A nanobody against a DUF306 protein, mutation by mutation

The starting design is a 120-residue nanobody that has no reliably predicted way of sitting on its target, a DUF306 domain-containing protein from Rhodobacterales. Every structure and outcome here reflects a computed view of the interface, and none is a laboratory measurement.

Target sequence: MCLSPLCLALSATLGACAGDETLSGHGAREGTWRLSELDGAAFEARATLGFPAPGRISGDGPCNAFNGTQGAPYPWFQAEMLLSTRRACPDLQAENAYFRALTEMTLAEVQDDILILSNTDGREMVFQREAADQP

Starting nanobody: EVQLVESGGGLVQAGGSLRLSCAASGFTVSDALMDWYRQAPGKQRVVVASIGDEGETSYSNSVKGRFTISRDNAKNTVYLQMNSLKPEDTAVYYCAALKDFFSASGILYWGQGTQVTVSS

Folding the sequences together gives this model.
């Protein structure tokens, strides 16, 4: 599409054809992703991930909301610059495990409603896209 | 209408400094996560500095210690002070505002960009 003569003429600013190369531009942008498994084990507390903008990630840990960056081009992944609220709650150990795992992942794969983050050390996070807000 | 207008770019020698400004209208900068992105030739845009609604700042590793993001709420303006500039800092710098930034459906606004060129 972007290589067509018409596309090139309409996209005089070449930035339009090179827009979002990150995970958010490759199927992850829609909806909220809920962590279902961490390293093959069910993750009981609620932890979520979203992609509100190119190069950005957001969501809820078990205790705190967070925002960070993810600027690596797909299929690479690199969560950095995490900001979070500062609430204590009973699930803080699960939250620390979630945030730590998130910063350790280097690869991403998205297919339909499944998002998998992984790294070369055998770590893996499996997310499922949440259904639209329930009434 | 949301607008972000960057200024302060230019040509500078390596080791020099520049201060970029981003004047915002149509919203209050302290209600948003304000970012500076940059896009080097042939590369995609990346975030280099951010300031949150409570004033908390963060930086990419490539600029940490050299760049400082700040905000003047009275002028509804965000700044990027860039010190110890290197040729690899050459890029178009964009101001961006992310409203509702803890939500998966946050809204992103862009400025037009300002060119920074660092000569060796």
């Amino acid at each position: 599409m972007c290589l067509s003569p018409l596309c090139l003429a309409l996209s005089a600013t070449l930035g339009a054809c090179a827009g979002d190369e990150t995970l958010s531009g490759h199927g992850a942008r829609e909806g909220t992703w809920r962590l279902s498994e961490l390293d093959g084990a069910a993750f009981e507390a609620r932890a979520t991930l979203g992609f509100p903008a190119p190069g950005r990630i957001s969501g809820d840990g078990p205790c705190n909301a967070f925002n960070g960056t993810q600027g690596a081009p797909y299929p690479w992944f690199q969560a950095e610059m995490l900001l979070s609220t500062r609430r204590a709650c009973p699930d803080l150990q699960a939250e620390n495990a979630y945030f730590r795992a998130l910063t350790e992942m280097t690869l991403a794969e998205v297919q339909d409603d499944i998002l998998i983050l992984s790294n070369t050390d055998g770590r893996e996070m499996v997310f499922q896209r949440e259904a639209a807000d329930q009434p | 209408e949301v607008q972000l207008v960057e200024s302060g770019g230019g040509l500078v020698q390596a080791g020099g400094s520049l201060r970029l400004s981003c004047a915002a209208s149509g919203f209050t900068v302290s209600d948003a996560l304000m970012d500076w992105y940059r896009q080097a030739p042939g590369k995609q845009r990346v975030v280099v500095a951010s300031i949150g609604d409570e004033g908390e700042t963060s930086y990419s590793n490539s600029v940490k210690g050299r760049f400082t993001i700040s905000r003047d709420n009275a002028k509804n303006t965000v700044y990027l002070q860039m010190n110890s500039l290197k040729p690899e800092d050459t890029a178009v710098y964009y101001c961006a505002a992310l409203k509702d930034f803890f939500s998966a459906s946050g809204i992103l606004y862009w400025g037009q960009g300002t060119q920074v060129t660092v000569s060796s």

Numbering runs sequentially along each chain and follows no antibody scheme. Mutations are always in the binder, whose binding loops are CDR1, CDR2 and CDR3. Each trial builds on the best design so far, called the reference.

Trial 1 makes E56Q in CDR2 and F102Y in CDR3, and this form is predicted to perform better against the target than the start. A defined pose emerges. Binder Q56 rests on target L83 and hydrogen bonds to the backbone of S84, while binder Y102 lies against target A65, F66, S84 and T85. A neutral amide and a hydroxyl-bearing ring plausibly suit this partly polar surface, though neither can take sole credit. Both carry forward.

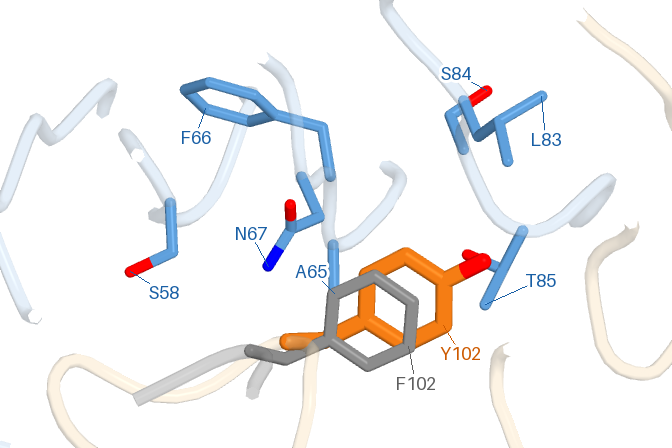
F102Y, with the old side chain gray, the new one orange, and target residues including A65, F66, S84 and T85 blue. Dashes in these pictures mark polar contacts in a single prediction; the text counts only contacts that most of the models share.

Trial 2 pairs S58G with L98A, and the modelled bond with the target is weaker than in the reference. Binder S58 had rested on target M81 and L83, and binder L98 had grazed target R56 and N67. The variant has no dependable pose. Both mutations remove side-chain atoms, so lost packing is a reasonable guess.

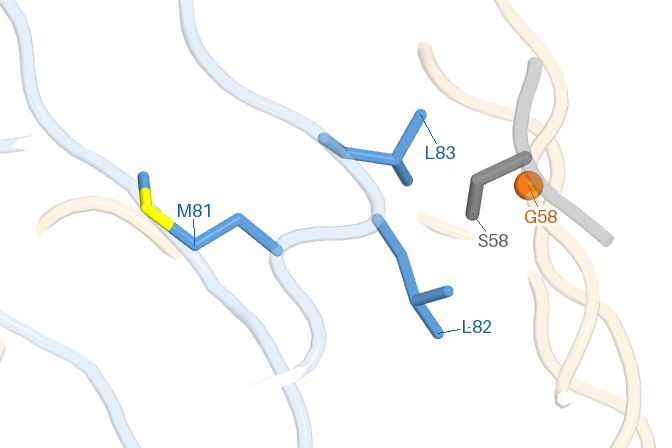
Binder S58G beside target M81, L82 and L83.

Trial 3 is G52W, and its predicted outcome against the reference is a loss. This CDR2 glycine only brushes target L83, and with tryptophan the binder cannot be placed with confidence. There may be no room for a large ring here.

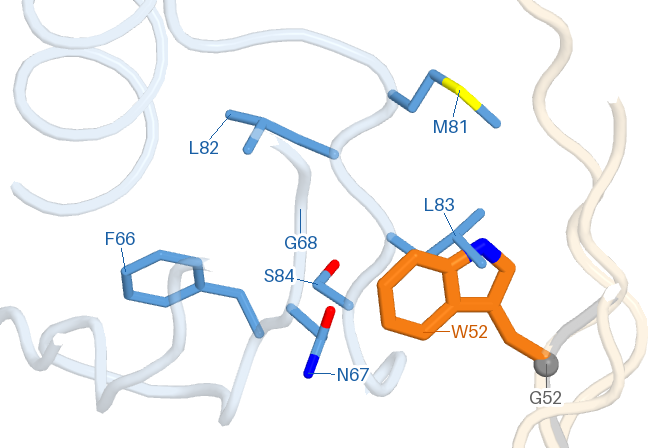
G52W, laid onto the earlier design's pose, near target N67 and M81 to S84.

Trial 4 looks at L33I with E54Q, and the predicted call is sharply reduced binding. In the reference, binder L33 meets target N67, while binder E54 lies against target T85 and forms a salt bridge with R86. The pose now becomes uncertain. Glutamine cannot supply that charge pairing, and isoleucine branches closer to the backbone than leucine, so either could be responsible.

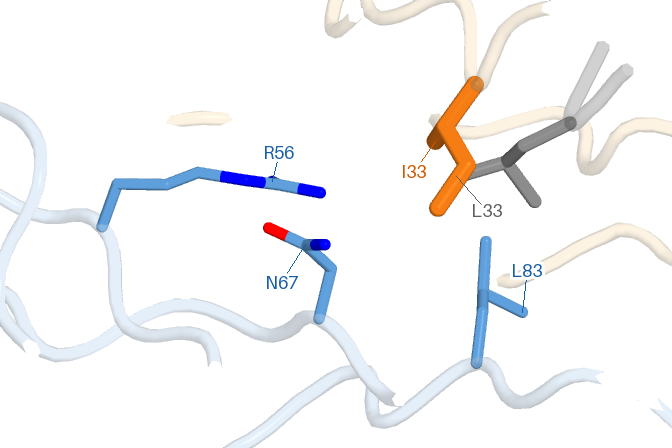
L33I with target R56, N67 and L83.

In trial 5, E54W with Y102T appears to impair predicted binding, and no clear pose remains. The binder gives up both the acid facing target R86 and the ring covering target A65 and F66, and their costs cannot be separated.

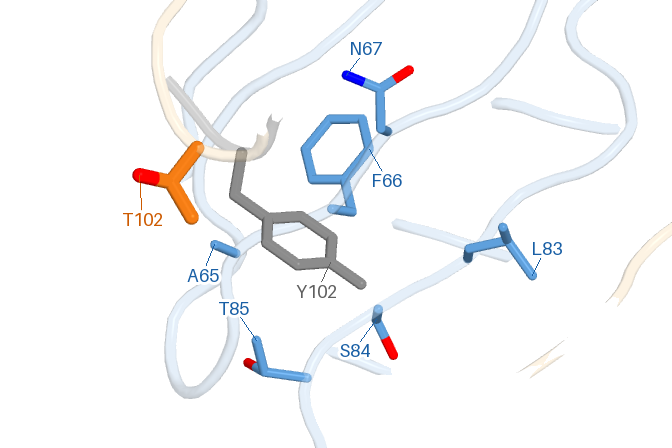
Y102T near target A65, F66, S84 and T85.

Trial 6 makes S58I, a variant expected to bind more avidly than the reference. Binder position 58 contacts target M81 and L83 both before and after. Those side chains are hydrophobic, so isoleucine probably complements them better than a small, polar serine. S58I is kept.

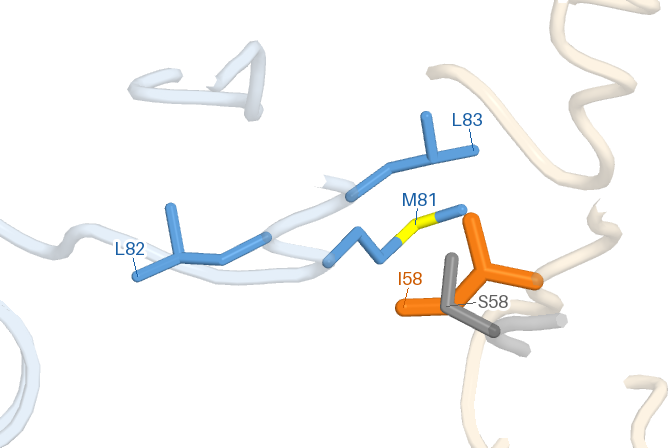
Binder S58I beside target M81, L82 and L83.

Trial 7 introduces I107E and L108E in CDR3, and this form performs far better than the reference in the prediction. Position 107 has no lasting target contact in either form. Binder L108 had pressed against target A53, whereas E108 only skims A53 and P54. Nearby, binder G106 gains a backbone-to-backbone hydrogen bond with target P52. Replacing greasy side chains with charged ones may let the loop settle differently, but the direct contacts explain little. Both mutations join the reference.

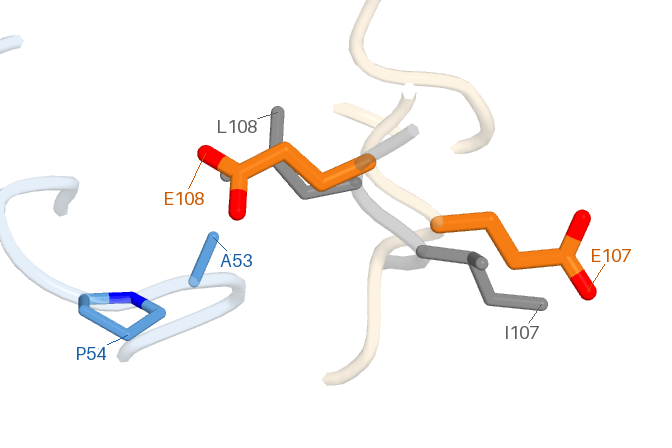
I107E and L108E with target A53 and P54.

Trial 8 combines I58A and A104H, and the computed bond is much weaker than in the reference. Binder I58 had spanned target M81, L82 and L83, but alanine misses L82. Binder A104 had lightly touched target residues including G31, T32, P52 and S58, whereas histidine settles on G59. Elsewhere, binder F101 gains packing on target L83 to T85, but binder D35 and L98 lose their hold on target R56, and binder Y102 leaves target F66. This trial alone cannot divide the blame.

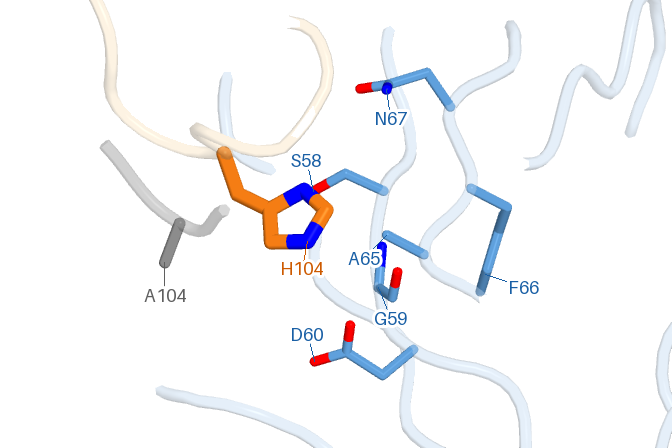
A104H near target S58, G59 and D60, with the old binder laid onto the new pose.

Trial 9 joins A104H to S105K, and the predicted outcome is a wash. Here the histidine rests on target G31 and hydrogen bonds to T32. Lysine, like the serine before it, just grazes target P52, and binder E108 gains packing on target A53. New contacts need not add up to a net benefit, and the reference stays.

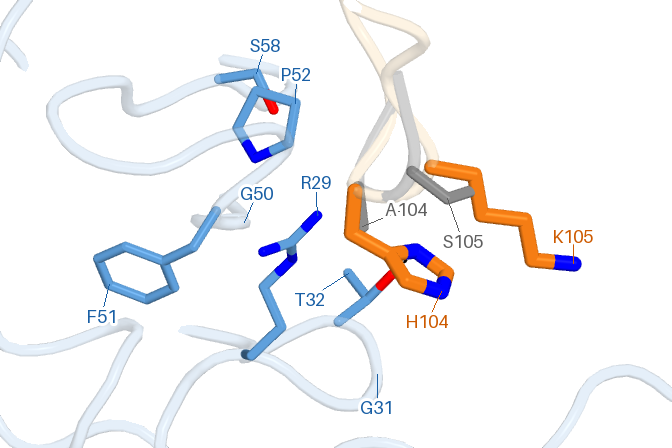
A104H and S105K near target G31, T32 and P52.

Trial 10 examines I58A alone, and the predicted call is greatly reduced binding. Alanine still reaches target M81 and L83 but again loses L82. This hydrophobic patch seems to need a side chain large enough to cover it.

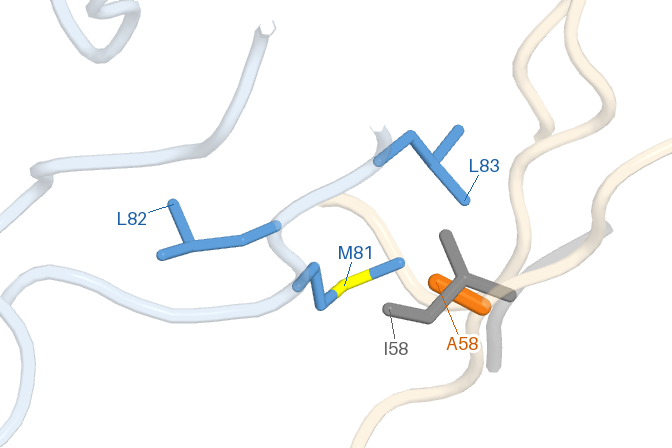
I58A beside target M81, L82 and L83.

In trial 11, A104H alone appears to impair modelled binding. Histidine replaces alanine's glancing contacts with packing on target S58 and G59 and a hydrogen bond to S58, and binder F101 gains target L83 to T85. However, binder L98 loses target R56, binder Y102 loses target F66, and the backbone of binder S103 loses its hydrogen bond to target S58. In this loop, accommodating histidine may cost more than it returns, a cost that S105K apparently offsets in trial 9.

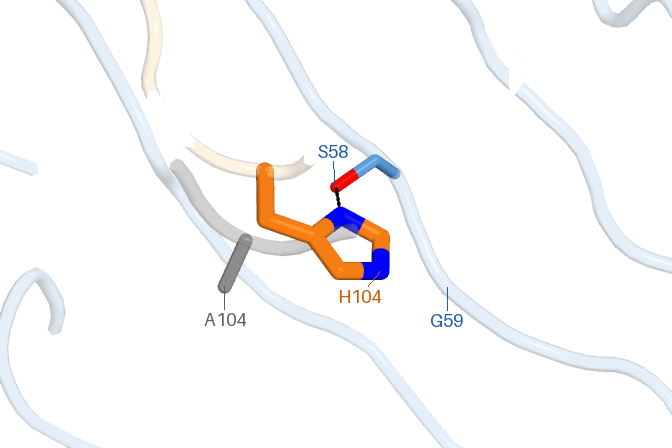
A104H with target S58 and G59, the old binder laid onto the new pose.

Trial 12 makes L33T and D35N in CDR1, and the variant is expected to bind far less avidly than the reference. Binder L33 had contacted target N67, and binder D35 had formed a salt bridge with target R56. No reliable pose survives. Asparagine keeps aspartate's shape without its charge, which suggests a cause, although the smaller threonine may contribute.

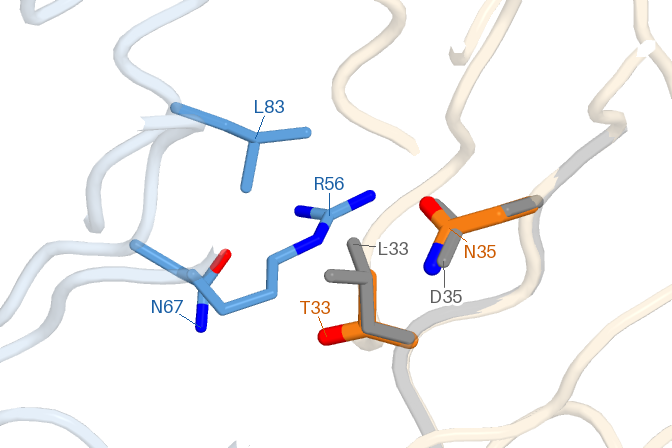
L33T and D35N, laid onto the earlier design's pose, with target R56, N67 and L83.

Trial 13 brings L33W and Y102N, a form predicted to perform far worse than the reference. Binder Y102 had covered target A65, F66 and T85 while sharing a backbone hydrogen bond with G59. The variant's placement is unresolved, perhaps because that ring is gone, or because tryptophan crowds target N67.

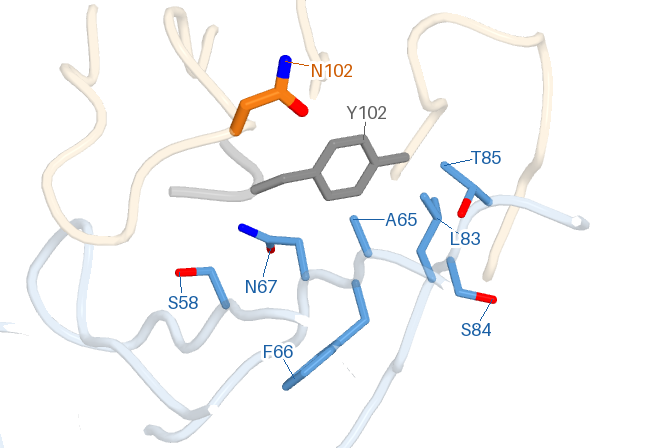
Y102N, laid onto the earlier design's pose, near target A65, F66 and T85.

Trial 14 pairs D35Y with Y102W, and the modelled bond is much weaker than in the reference. Again there is no settled pose. Position 102 stays aromatic but grows, and target R56 loses its acidic partner at binder position 35, so both bulk and charge are suspects.

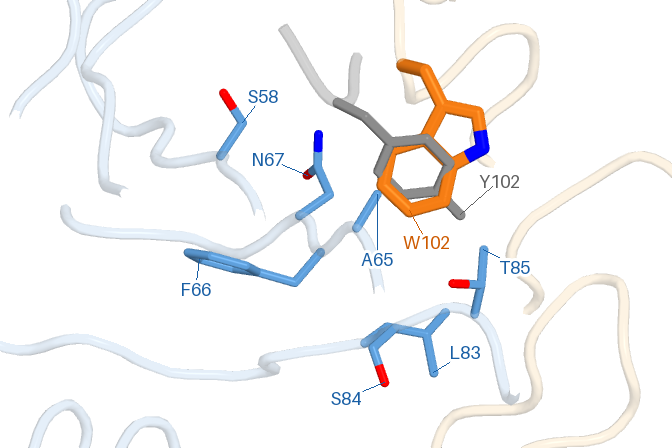
Y102W near target A65, F66 and T85.

Trial 15 is Y102S alone, and its computed outcome is a large loss. Serine only skims target A65 and T85. Binder F101 gains packing on target L83 to T85, but the hydrogen bonds from binder S103 to target S58 and from binder G106 to target P52 disappear. Removing the ring, with nothing added to compensate, seems to loosen CDR3.

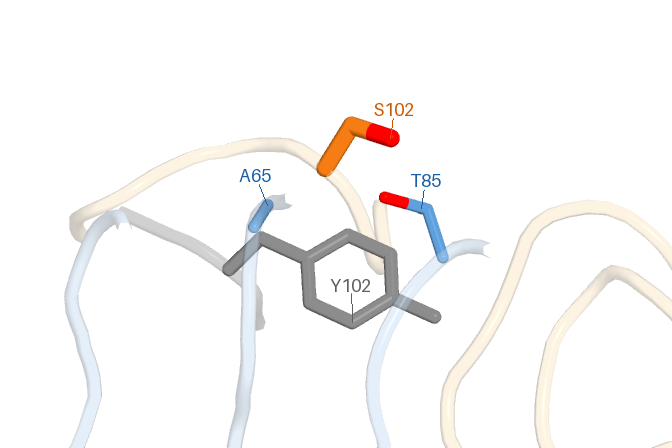
Y102S with target A65 and T85, the old binder laid onto the new pose.

Trial 16 looks at G52S with I58S, and the prediction is strongly reduced binding. Position 52 still brushes target L83, but serine at binder position 58 keeps only target M81. Binder E54 also loses target T85, and binder G106 its bond to target P52, although binder Y102 gains target N67. The result fits a need for hydrophobic bulk at 58, without clearing G52S.

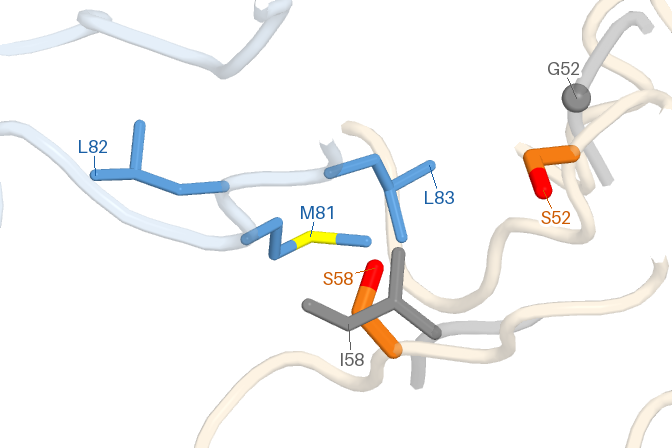
G52S and I58S beside target M81, L82 and L83.

In trial 17, Y102S together with A104H appears to improve predicted binding. The pose shifts. Binder S102 only grazes target A65 and T85, while binder H104 lies along target S58, G59 and D60 and hydrogen bonds to S58 and D60. Binder F101 trades packing on target N67 for L83 to T85, and the backbone bonds of binder S103 and G106 are lost. Each mutation alone is unfavorable in this same reference, so the benefit belongs to the pair. Removing the tyrosine may free the loop to bring histidine, a versatile hydrogen-bonding partner, up to target D60. Both are kept.

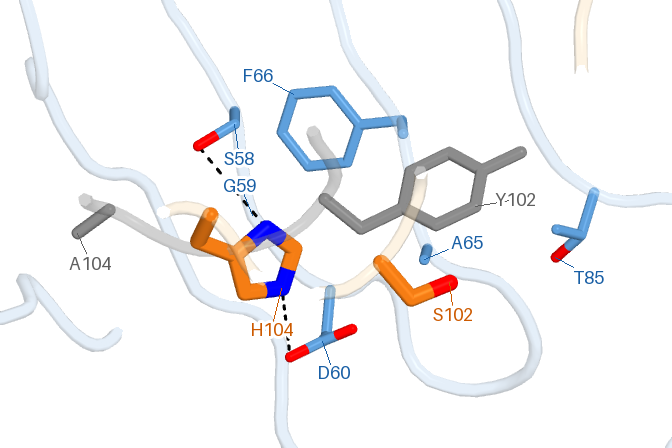
Y102S and A104H near target S58, G59, D60, A65 and T85, with the old binder laid onto the new pose.

Trial 18 makes D35S and Q56Y, and this variant is expected to bind much less avidly than the new reference. Binder D35 had paired with target R56, and binder Q56 had rested on target L83 and R86 while bonding to the S84 backbone. No convincing pose is found. The missing charge, the bulky tyrosine or both could explain it, and neither mutation is kept.

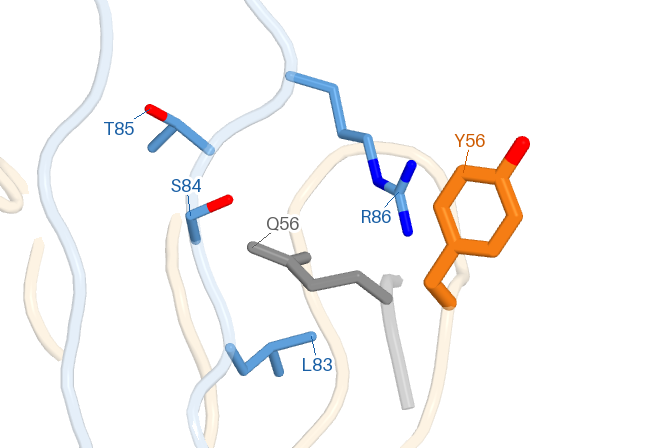
Q56Y with target L83, S84, T85 and R86.

The best design overall comes from trial 17 and differs from the start by E56Q, S58I, F102S, A104H, I107E and L108E. It is predicted to bind far better than the start, with a confidently modelled interface.

Final nanobody: EVQLVESGGGLVQAGGSLRLSCAASGFTVSDALMDWYRQAPGKQRVVVASIGDEGQTIYSNSVKGRFTISRDNAKNTVYLQMNSLKPEDTAVYYCAALKDFSSHSGEEYWGQGTQVTVSS

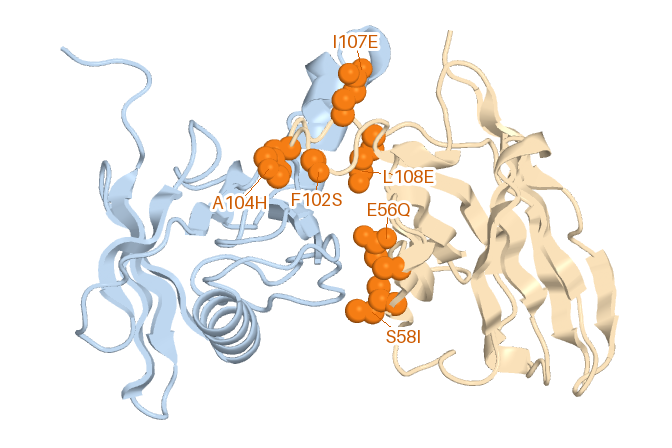
The whole final complex, with the target pale blue, the binder pale orange, and side chains that differ from the start as orange spheres.

The predictions favor a binder that covers target M81, L82 and L83 with hydrophobic bulk, supplied by isoleucine at binder position 58, with framework V47 also meeting M81. They favor acidic partners for target R56, which in the final design forms salt bridges with binder D35 and E108, hydrogen bonds to Y37 and rests against L98. Along target S84 to R86, binder E54 and Q56 offer polar groups to the backbone. Binder F101 covers target L83 to T85, and binder L33 meets target N67. Most of these roles rest on modelled contacts or paired mutations, so they are less certain than that of position 58.

In CDR3, the predictions favor the glutamate pair at 107 and 108, and histidine at 104 facing target S58 and D60 when serine accompanies it at 102. They argue against making only half of that coupled change, shrinking binder position 58, or putting a large ring at 52. More tentatively, they discourage replacing binder L33 or removing the acids at 35 and 54.